# Single-residue swaps in a minibinder against a Dps family protein

The binder covered a surface formed by two helical stretches of the target and their adjoining loops, where aromatic side chains lay among polar and charged ones. The target was a Dps family protein from Peptostreptococcaceae, and the binder was a 77-residue design that met it with two helices and the loop between them.

Target sequence: MNKDLYSMINMLLWDLTVAQRNIQILHWNIKDSNFISIHEYLGQVYNALNNYIDMTAEQLRFQEEFPKGSLSDAIKNSKIPPISSSRNYSQKEVLCLAISNIIALRKAAYDIASFDNNNTEPNLISGFDEQISYYSKVLYFLRSSLLEDCN

Starting binder: SELEKDLKHAEKMFKKFKKKYKKMKKGDDDDDDDDDDDPPNFTIEELQFILQLFQIDIQELKKQIREEDDDDDDDDN

Backbone model:
């Protein structure tokens, strides 16, 4: 496997690992929201991210590479900062943090899908195109739910 | 009031996704009245779920507005 491609896929795996737990924490700790929909939709999102963690790691295994998939690897290397689980998050905080995390995931998946170095693995690219499409749907929902701009 | 602003927002979101849902059930995307921001290609099942969520929001907000009105009437003692 190309070394740059391996690094991109592993970066997405690390970002997914941190983001999945961040979204789950936001789902647990959202407070003072009049919109039950935000809580319920985030429940769907972190479950979907768990599936994408598995799919992303399996792409490396299909190429006989080992993912660097430990929690320690993710915390050390992810570009997404982990959030605290010991506080409440307002509706605006939840939406803005979730948007930030999903933007980062979409960017990482996009960089993999747009890798053009005579890569002839169509099944690899289509798997990451699926992730990009999902992240766009999540962003549309989250941005539609905002009452104020994120700052 | 804040609850009424939130209700209007939930109703706006319901209409937004309902419009996309109706377009998909007809099977034709050439209708030009909803091309404003190129929304993602949700499936029918995804749209049904999202519509249910905003309907729950609308129901709960209407209930809270009614309860707030009832509490004001009962607090004359």
């Amino acid at each position: 496997m190309n070394k740059d491609l391996y690094s991109m896929i592993n970066m997405l795996l690390w970002d997914l690992t941190v983001a999945q737990r961040n979204i789950q924490i936001l789902h647990w700790n959202i407070k003072d929201s009049n919109f039950i929909s935000i809580h319920e939709y985030l429940g769907q999102v972190y479950n979907a991210l768990n599936n994408y963690i598995d799919m992303t790691a399996e792409q490396l295994r299909f190429q006989e590479e080992f993912p660097k998939g430990s929690l320690s690897d993710a915390i050390k290397n992810s570009k997404i900062p982990p959030i605290s689980s010991s506080r409440n998050y307002s509706q605006k905080e939840v939406l803005c943090l979730a948007i930030s995390n999903i933007i980062a995931l979409r960017k990482a998946a996009y960089d993999i899908a747009s890798f053009d170095n005579n890569n002839t693995e169509p099944n690899l690219i289509s798997g990451f195109d699926e992730q990009i499409s999902y992240y766009s749907k999540v962003l549309y929902f989250l941005r539609s739910s905002l009452l104020e701009d994120c700052n | 009031s804040e609850l009424e602003k939130d209700l209007k927002h939930a109703e706006k979101m319901f209409k937004k996704f309902k419009k996309k849902y109706k377009k998909m059930k007809k099977g034709d995307d050439d209708d030009d009245d909803d091309d404003d921001d190129d929304p993602p290609n949700f499936t029918i099942e995804e749209l049904q779920f999202i519509l249910q969520l905003f309907q729950i929001d609308i129901q709960e907000l209407k209930k809270q507005i009614r309860e707030e009105d009832d509490d004001d009437d009962d607090d004359d003692n």

All structures and all effects of sequence changes were inferred from computational predictions, and none was measured. Each variant carried one swap in the incumbent, the best design up to that point.

## 1. Asp57Ser

Asp57, in the binder's second helix, touched target Phe35 and Ser37 and hydrogen-bonded to the Ile36 and Ser37 backbone and the Ser37 side chain. The serine variant was predicted to be a far weaker binder than the incumbent. Serine kept only the bonds to Ser37, suggesting that it could not reproduce the carboxylate's network.

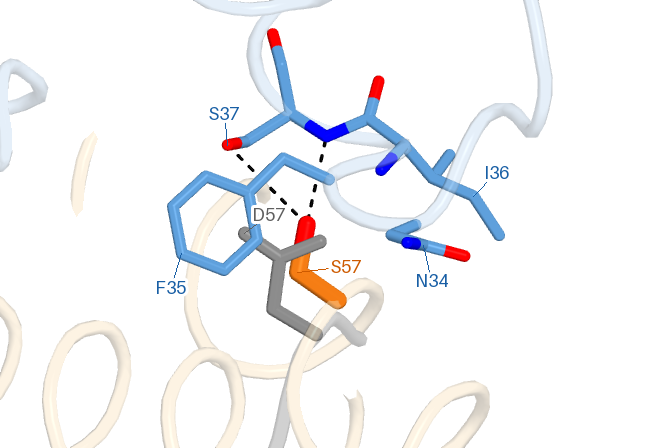
Asp57Ser, with the old side chain in gray, the new one in orange, and target Asn34, Phe35, Ile36 and Ser37 in blue. Dashes in these pictures mark polar contacts in a single prediction; the text counts only contacts that most of the models share.

## 2. Leu53Met

Leu53, a turn earlier in that helix, rested against target Ser37, Glu40 and Tyr41. Against the incumbent, methionine lost heavily on predicted binding. It no longer touched Tyr41, so its flexible, unbranched chain probably filled the site less well.

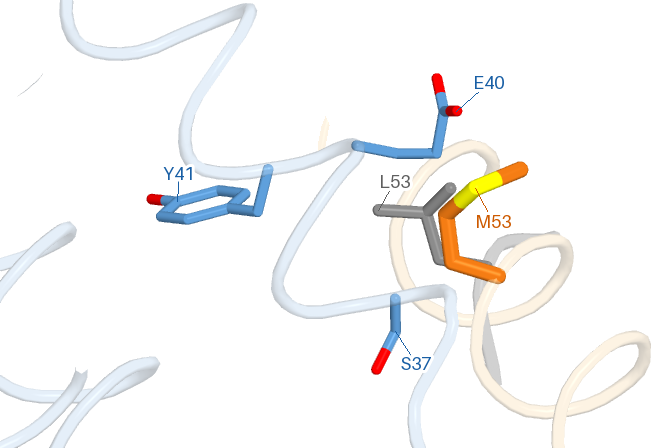
Leu53Met beside target Ser37, Glu40 and Tyr41.

## 3. Asp57Asn

This swap put a neutral amide in place of the carboxylate bonded to target Ile36 and Ser37. The computed estimate was that it greatly weakened binding. Asparagine nevertheless kept all of aspartate's contacts, which pointed to charge as the missing ingredient. Ile36 and Ser37 began a target helix, where exposed backbone NH groups generally favor a negative partner.

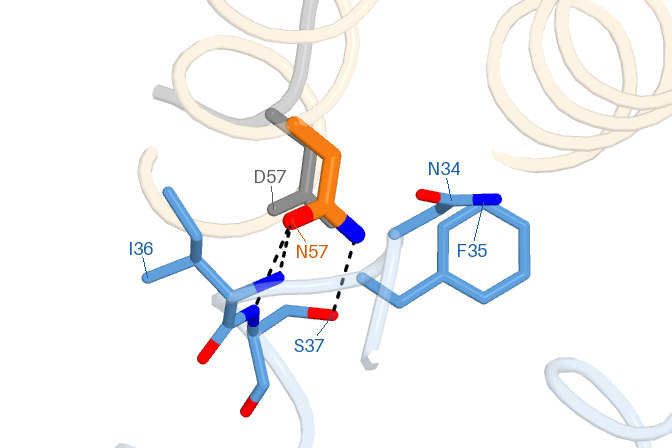
Asp57Asn beside target Asn34, Phe35, Ile36 and Ser37.

## 4. Phe49Asn

Phe49, in the second helix, lay against target Gln44. The asparagine variant's modelled affinity was higher than the incumbent's, and the swap was carried forward. Asn49 hydrogen-bonded to Gln44, while binder Leu53 gained target Phe141 and binder Ile50 lost target Tyr41. A small amide plausibly suited the polar glutamine better than a hydrophobic ring had.

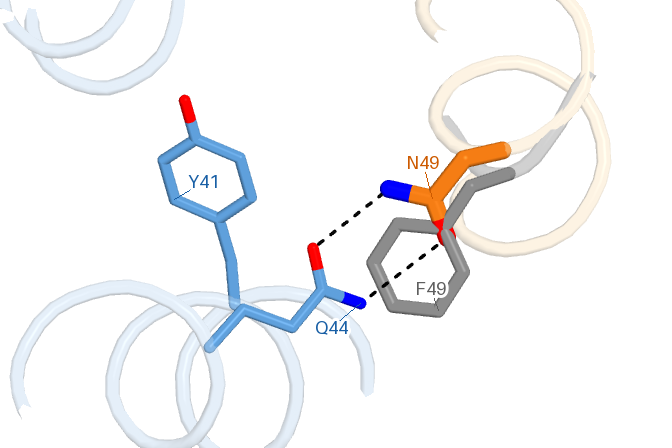
Phe49Asn beside target Tyr41 and Gln44.

## 5. Asp57Phe

An aromatic ring replaced the aspartate at the start of the target's Ile36 helix. The computed verdict was sharply reduced binding. Phenylalanine touched target Phe35, Ile38, Gln91 and Ser145 but made no hydrogen bonds, and binder Asp6 let go of target Asn34 and Phe35. The new packing apparently could not repay the lost polar interactions.

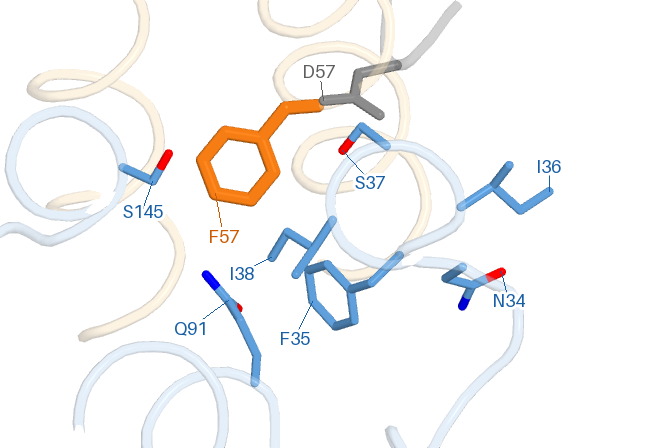
Asp57Phe among target Phe35, Ile36, Ser37, Ile38, Gln91 and Ser145.

## 6. Leu61Tyr

Leu61, further along the second helix, touched the target loop at Asn34. With tyrosine there, binding was expected to fall far below the incumbent's. Tyr61 added a hydrogen bond to the Asn34 backbone, but binder Asp6 and His9 lost target Phe35, and binder Leu53 lost target Glu40. The larger ring may have disturbed the surrounding fit.

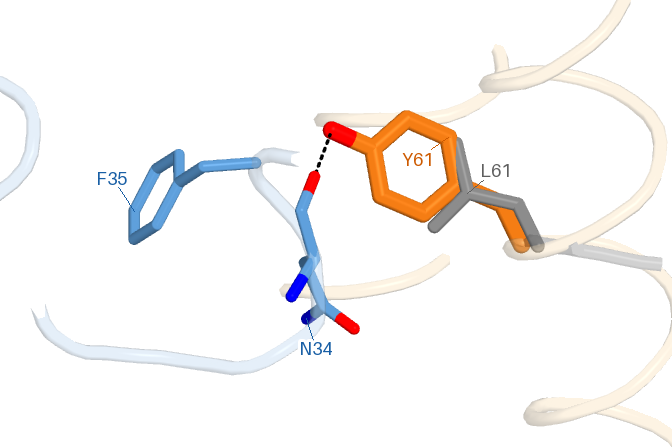
Leu61Tyr beside target Asn34 and Phe35.

## 7. Met13Ser

Met13, in the first helix, leaned on target Ser144. The serine variant was predicted to bind comparably to the incumbent, which was retained. Serine exchanged that packing for a hydrogen bond to the Ser144 backbone, and neighboring contacts rearranged. The gains and losses seemed to cancel.

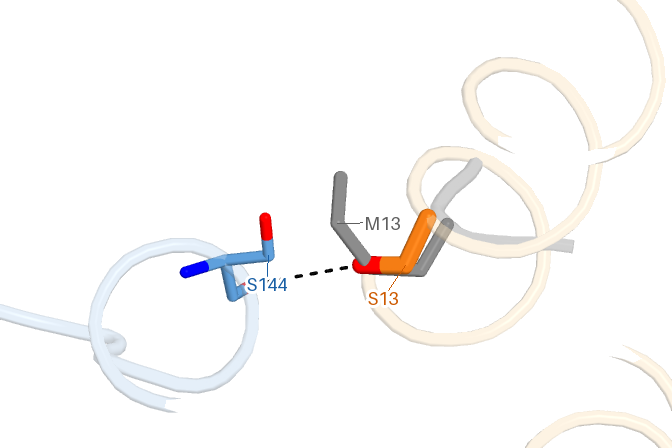
Met13Ser beside target Ser144.

## 8. Leu53Arg

Arginine replaced the leucine now seated among target Ser37, Glu40, Tyr41 and Phe141. Against the incumbent, it lost by a wide margin in modelled binding. Arg53 kept only Ser37 from that group and hydrogen-bonded to target Gln44, which lost its bond to binder Asn49. A long, charged chain probably suited this partly aromatic site poorly and competed with its own neighbor.

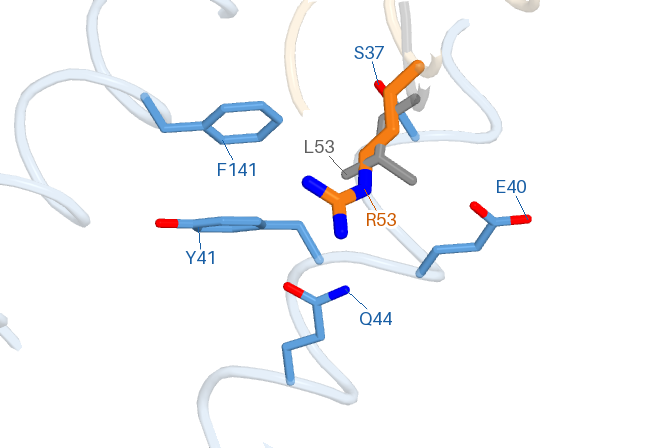
Leu53Arg among target Ser37, Glu40, Tyr41, Gln44 and Phe141.

## 9. His9Met

His9, in the first helix, touched target Phe35 and Leu147 and hydrogen-bonded to the Ser144 backbone. The prediction was that methionine weakened binding. It preserved both nonpolar contacts but could not donate the hydrogen bond, the likely source of the loss.

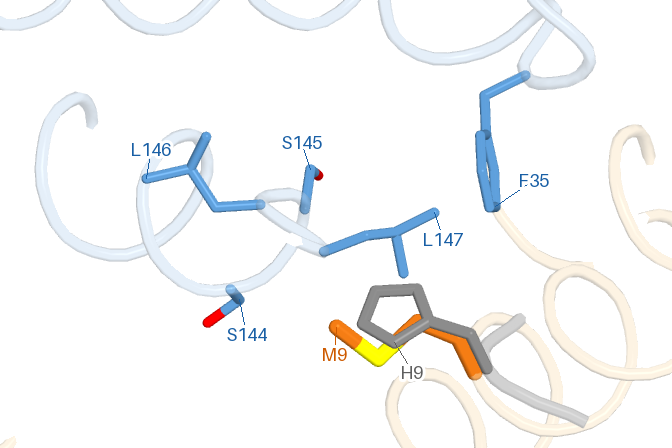
His9Met among target Phe35, Ser144, Ser145, Leu146 and Leu147.

## 10. Pro40Trp

Pro40, in the binder's loop, sat against target Ser136, Lys137 and Tyr140. The tryptophan variant's computed affinity was lower than the incumbent's. Tryptophan reached the same residues, but binder Pro39 came away from Tyr140, suggesting that the bulky ring unsettled the loop.

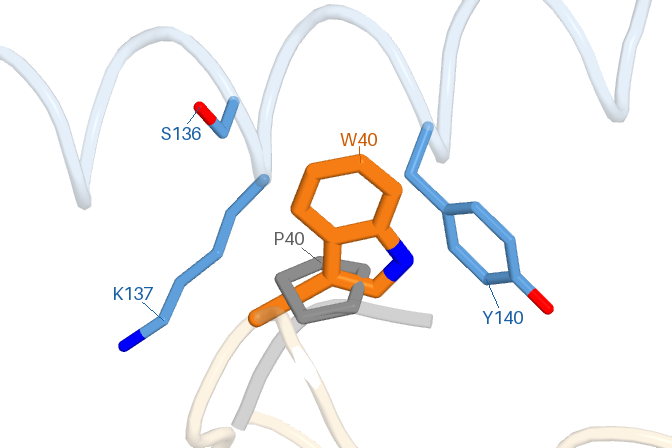
Pro40Trp beside target Ser136, Lys137 and Tyr140.

## 11. Phe42Tyr

This swap added a hydroxyl to Phe42, a loop residue lying against target Lys137 and Tyr140. The predicted verdict was greatly reduced binding. The variant could not be placed reliably on the target, so its contacts offered no explanation. One possibility was that the hydroxyl lacked room or a bonding partner.

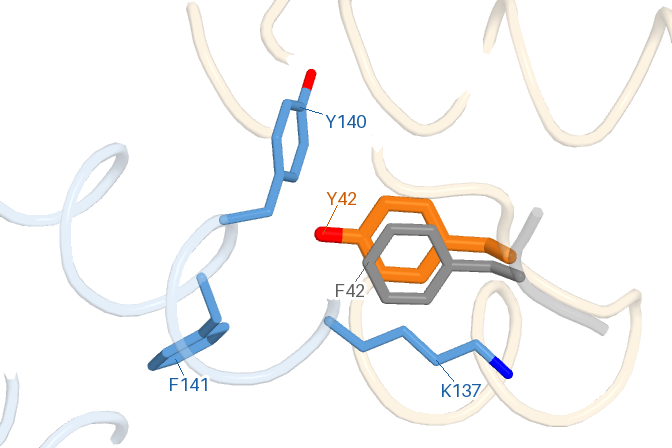
Phe42Tyr laid onto the earlier design's pose, beside target Lys137, Tyr140 and Phe141.

## 12. Asp70Ala

Asp70, late in the second helix, had no consistent contact with the target. With alanine there, binding was expected to stay level, and the incumbent stood. Alanine made no lasting contact either, as would fit a position outside the interface.

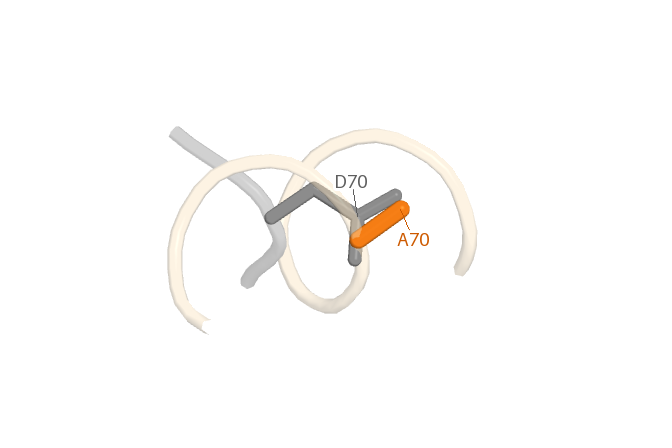
Asp70Ala, with no target residue near enough to be drawn.

## 13. Met13Asn

Asparagine replaced the first-helix methionine that rested on target Ser144. This variant was predicted to be a stronger binder and became the incumbent, carrying both Asn13 and Asn49. Asn13 hydrogen-bonded to the Ser144 backbone while still packing against that residue. Methionine had supplied only the packing and serine only the bond, so the combination probably explained the gain.

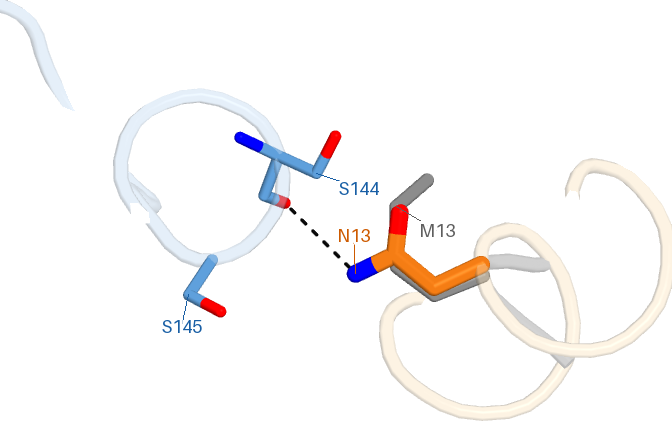
Met13Asn beside target Ser144 and Ser145.

## 14. Glu60Asn

Glu60, in the second helix, touched target Ile36. Asparagine roughly tied with the incumbent on predicted binding and was not adopted. It kept the Ile36 contact, which apparently needed neither glutamate's length nor its charge.

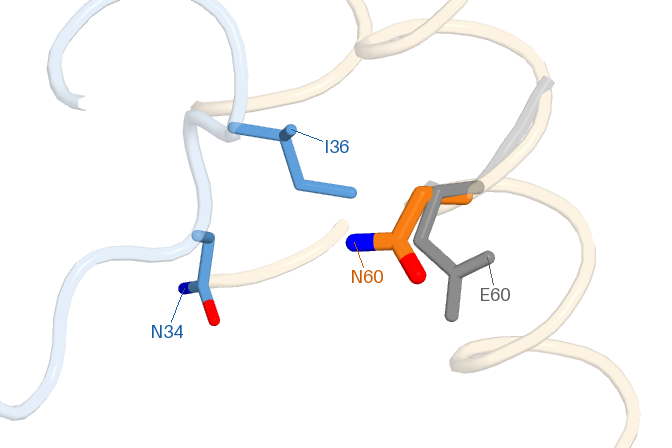
Glu60Asn beside target Asn34 and Ile36.

## 15. Phe17Tyr

Phe17, in the first helix, met target Tyr140. The computed estimate was that tyrosine weakened binding severely. The ring still touched Tyr140, but the binder shifted on the target, perhaps because the original arrangement could not accommodate the hydroxyl.

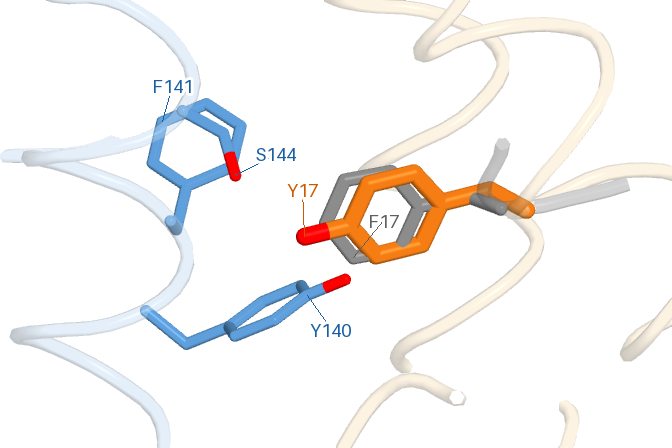
Phe17Tyr beside target Tyr140, Phe141 and Ser144.

## 16. Asp57Ile

A branched hydrocarbon replaced the aspartate bonded to target Ile36 and Ser37. The variant's modelled affinity was far below the incumbent's. No dependable binding arrangement emerged, so new contacts could not be assigned. Isoleucine, like serine, asparagine and phenylalanine, lacked the negative charge that this site seemed to favor.

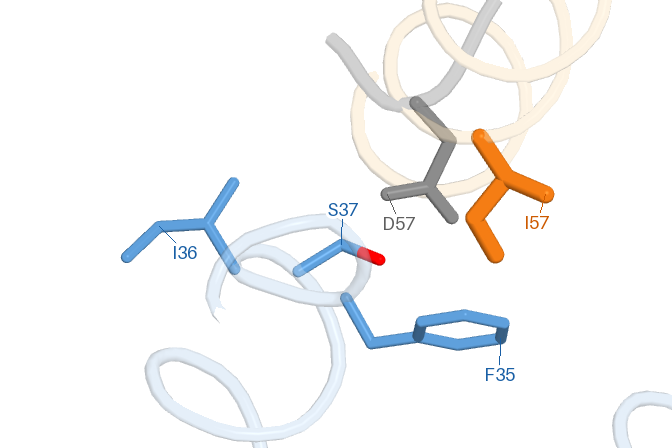
Asp57Ile with target Phe35, Ile36 and Ser37.

## 17. Pro40Leu

Leucine replaced the loop proline that touched target Ser136, Lys137 and Tyr140. The computed verdict was essentially unchanged binding, and proline stayed. Leucine lost Lys137 but held the other two, while binder Lys20 reached Tyr140. The position seemed to accept a medium-sized nonpolar residue more readily than tryptophan.

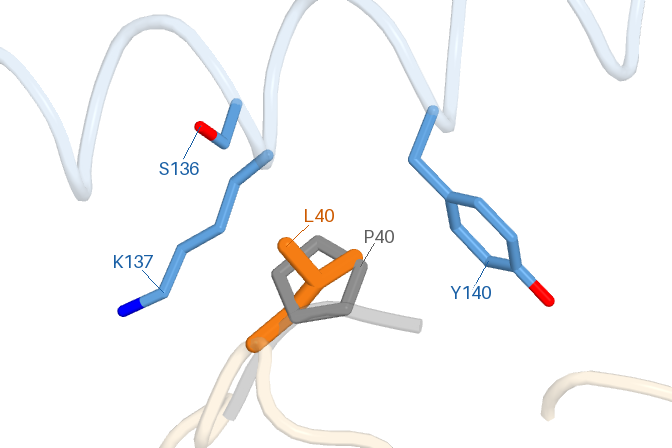
Pro40Leu beside target Ser136, Lys137 and Tyr140.

## 18. Pro39Ala

Pro39, also in the loop, lay against target Tyr140. With alanine in its place, binding was expected to remain about level, and the incumbent was kept. Alanine maintained the contact and binder Lys20 again met Tyr140, suggesting that the proline ring was dispensable here.

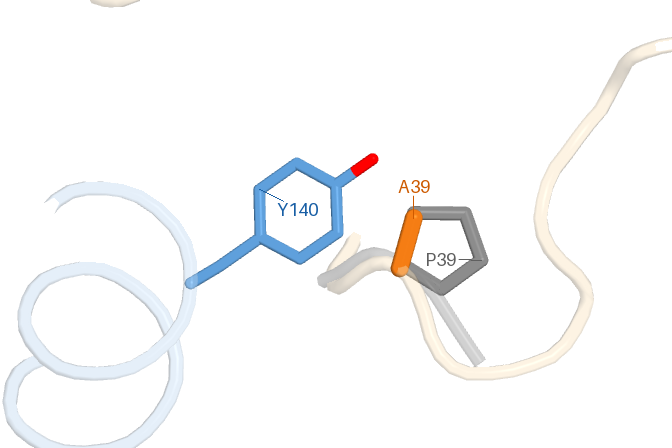
Pro39Ala beside target Tyr140.

## 19. Asp6Gln

Asp6, early in the first helix, hydrogen-bonded to target Asn34 and touched Phe35. The glutamine variant was predicted to be a comparable binder and was not carried forward. Gln6 kept both interactions and added packing against target Asn34 and Leu147, while binder Gln64 bonded to Asn34. Why the added contacts brought no clear gain was not evident.

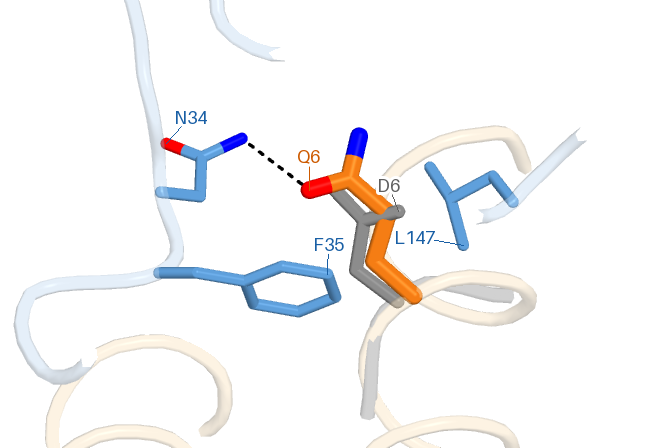
Asp6Gln beside target Asn34, Phe35 and Leu147.

## The final design and the target's preferences

The best design combined Phe49Asn and Met13Asn. Its interface was modelled with confidence, and it was predicted to bind better than the starting design.

Final binder: SELEKDLKHAEKNFKKFKKKYKKMKKGDDDDDDDDDDDPPNFTIEELQNILQLFQIDIQELKKQIREEDDDDDDDDN

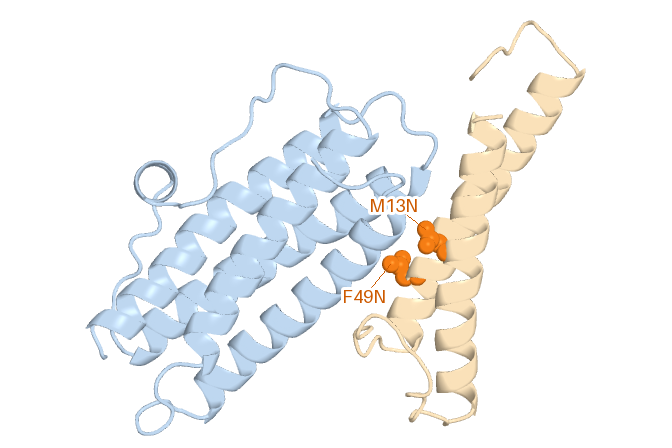
The whole final complex, with the target in pale blue, the binder in pale orange, and the changed side chains Asn13 and Asn49 as orange spheres.

The predictions favored a binder that anchored the start of the target's Ile36 helix with aspartate at position 57 and placed leucine at 53 against target Tyr41 and Phe141. They favored phenylalanine at binder positions 17 and 42, beside target Tyr140. Around these residues they preferred compact hydrogen-bonding groups: asparagine at 49 for target Gln44, and asparagine at 13 and histidine at 9 for the backbone of target Ser144. Binder positions 6, 39, 60 and 70 each tolerated the one alternative tried, and position 40 tolerated leucine.

The predictions disfavored removing the charge at binder position 57, placing methionine or arginine at 53, adding a ring hydroxyl at 17 or 42, and introducing a large aromatic at 40 or 61. Extra contacts alone were a poor guide. Both predicted gains came from replacing a hydrophobic side chain with an amide that hydrogen-bonded to the same polar target residue.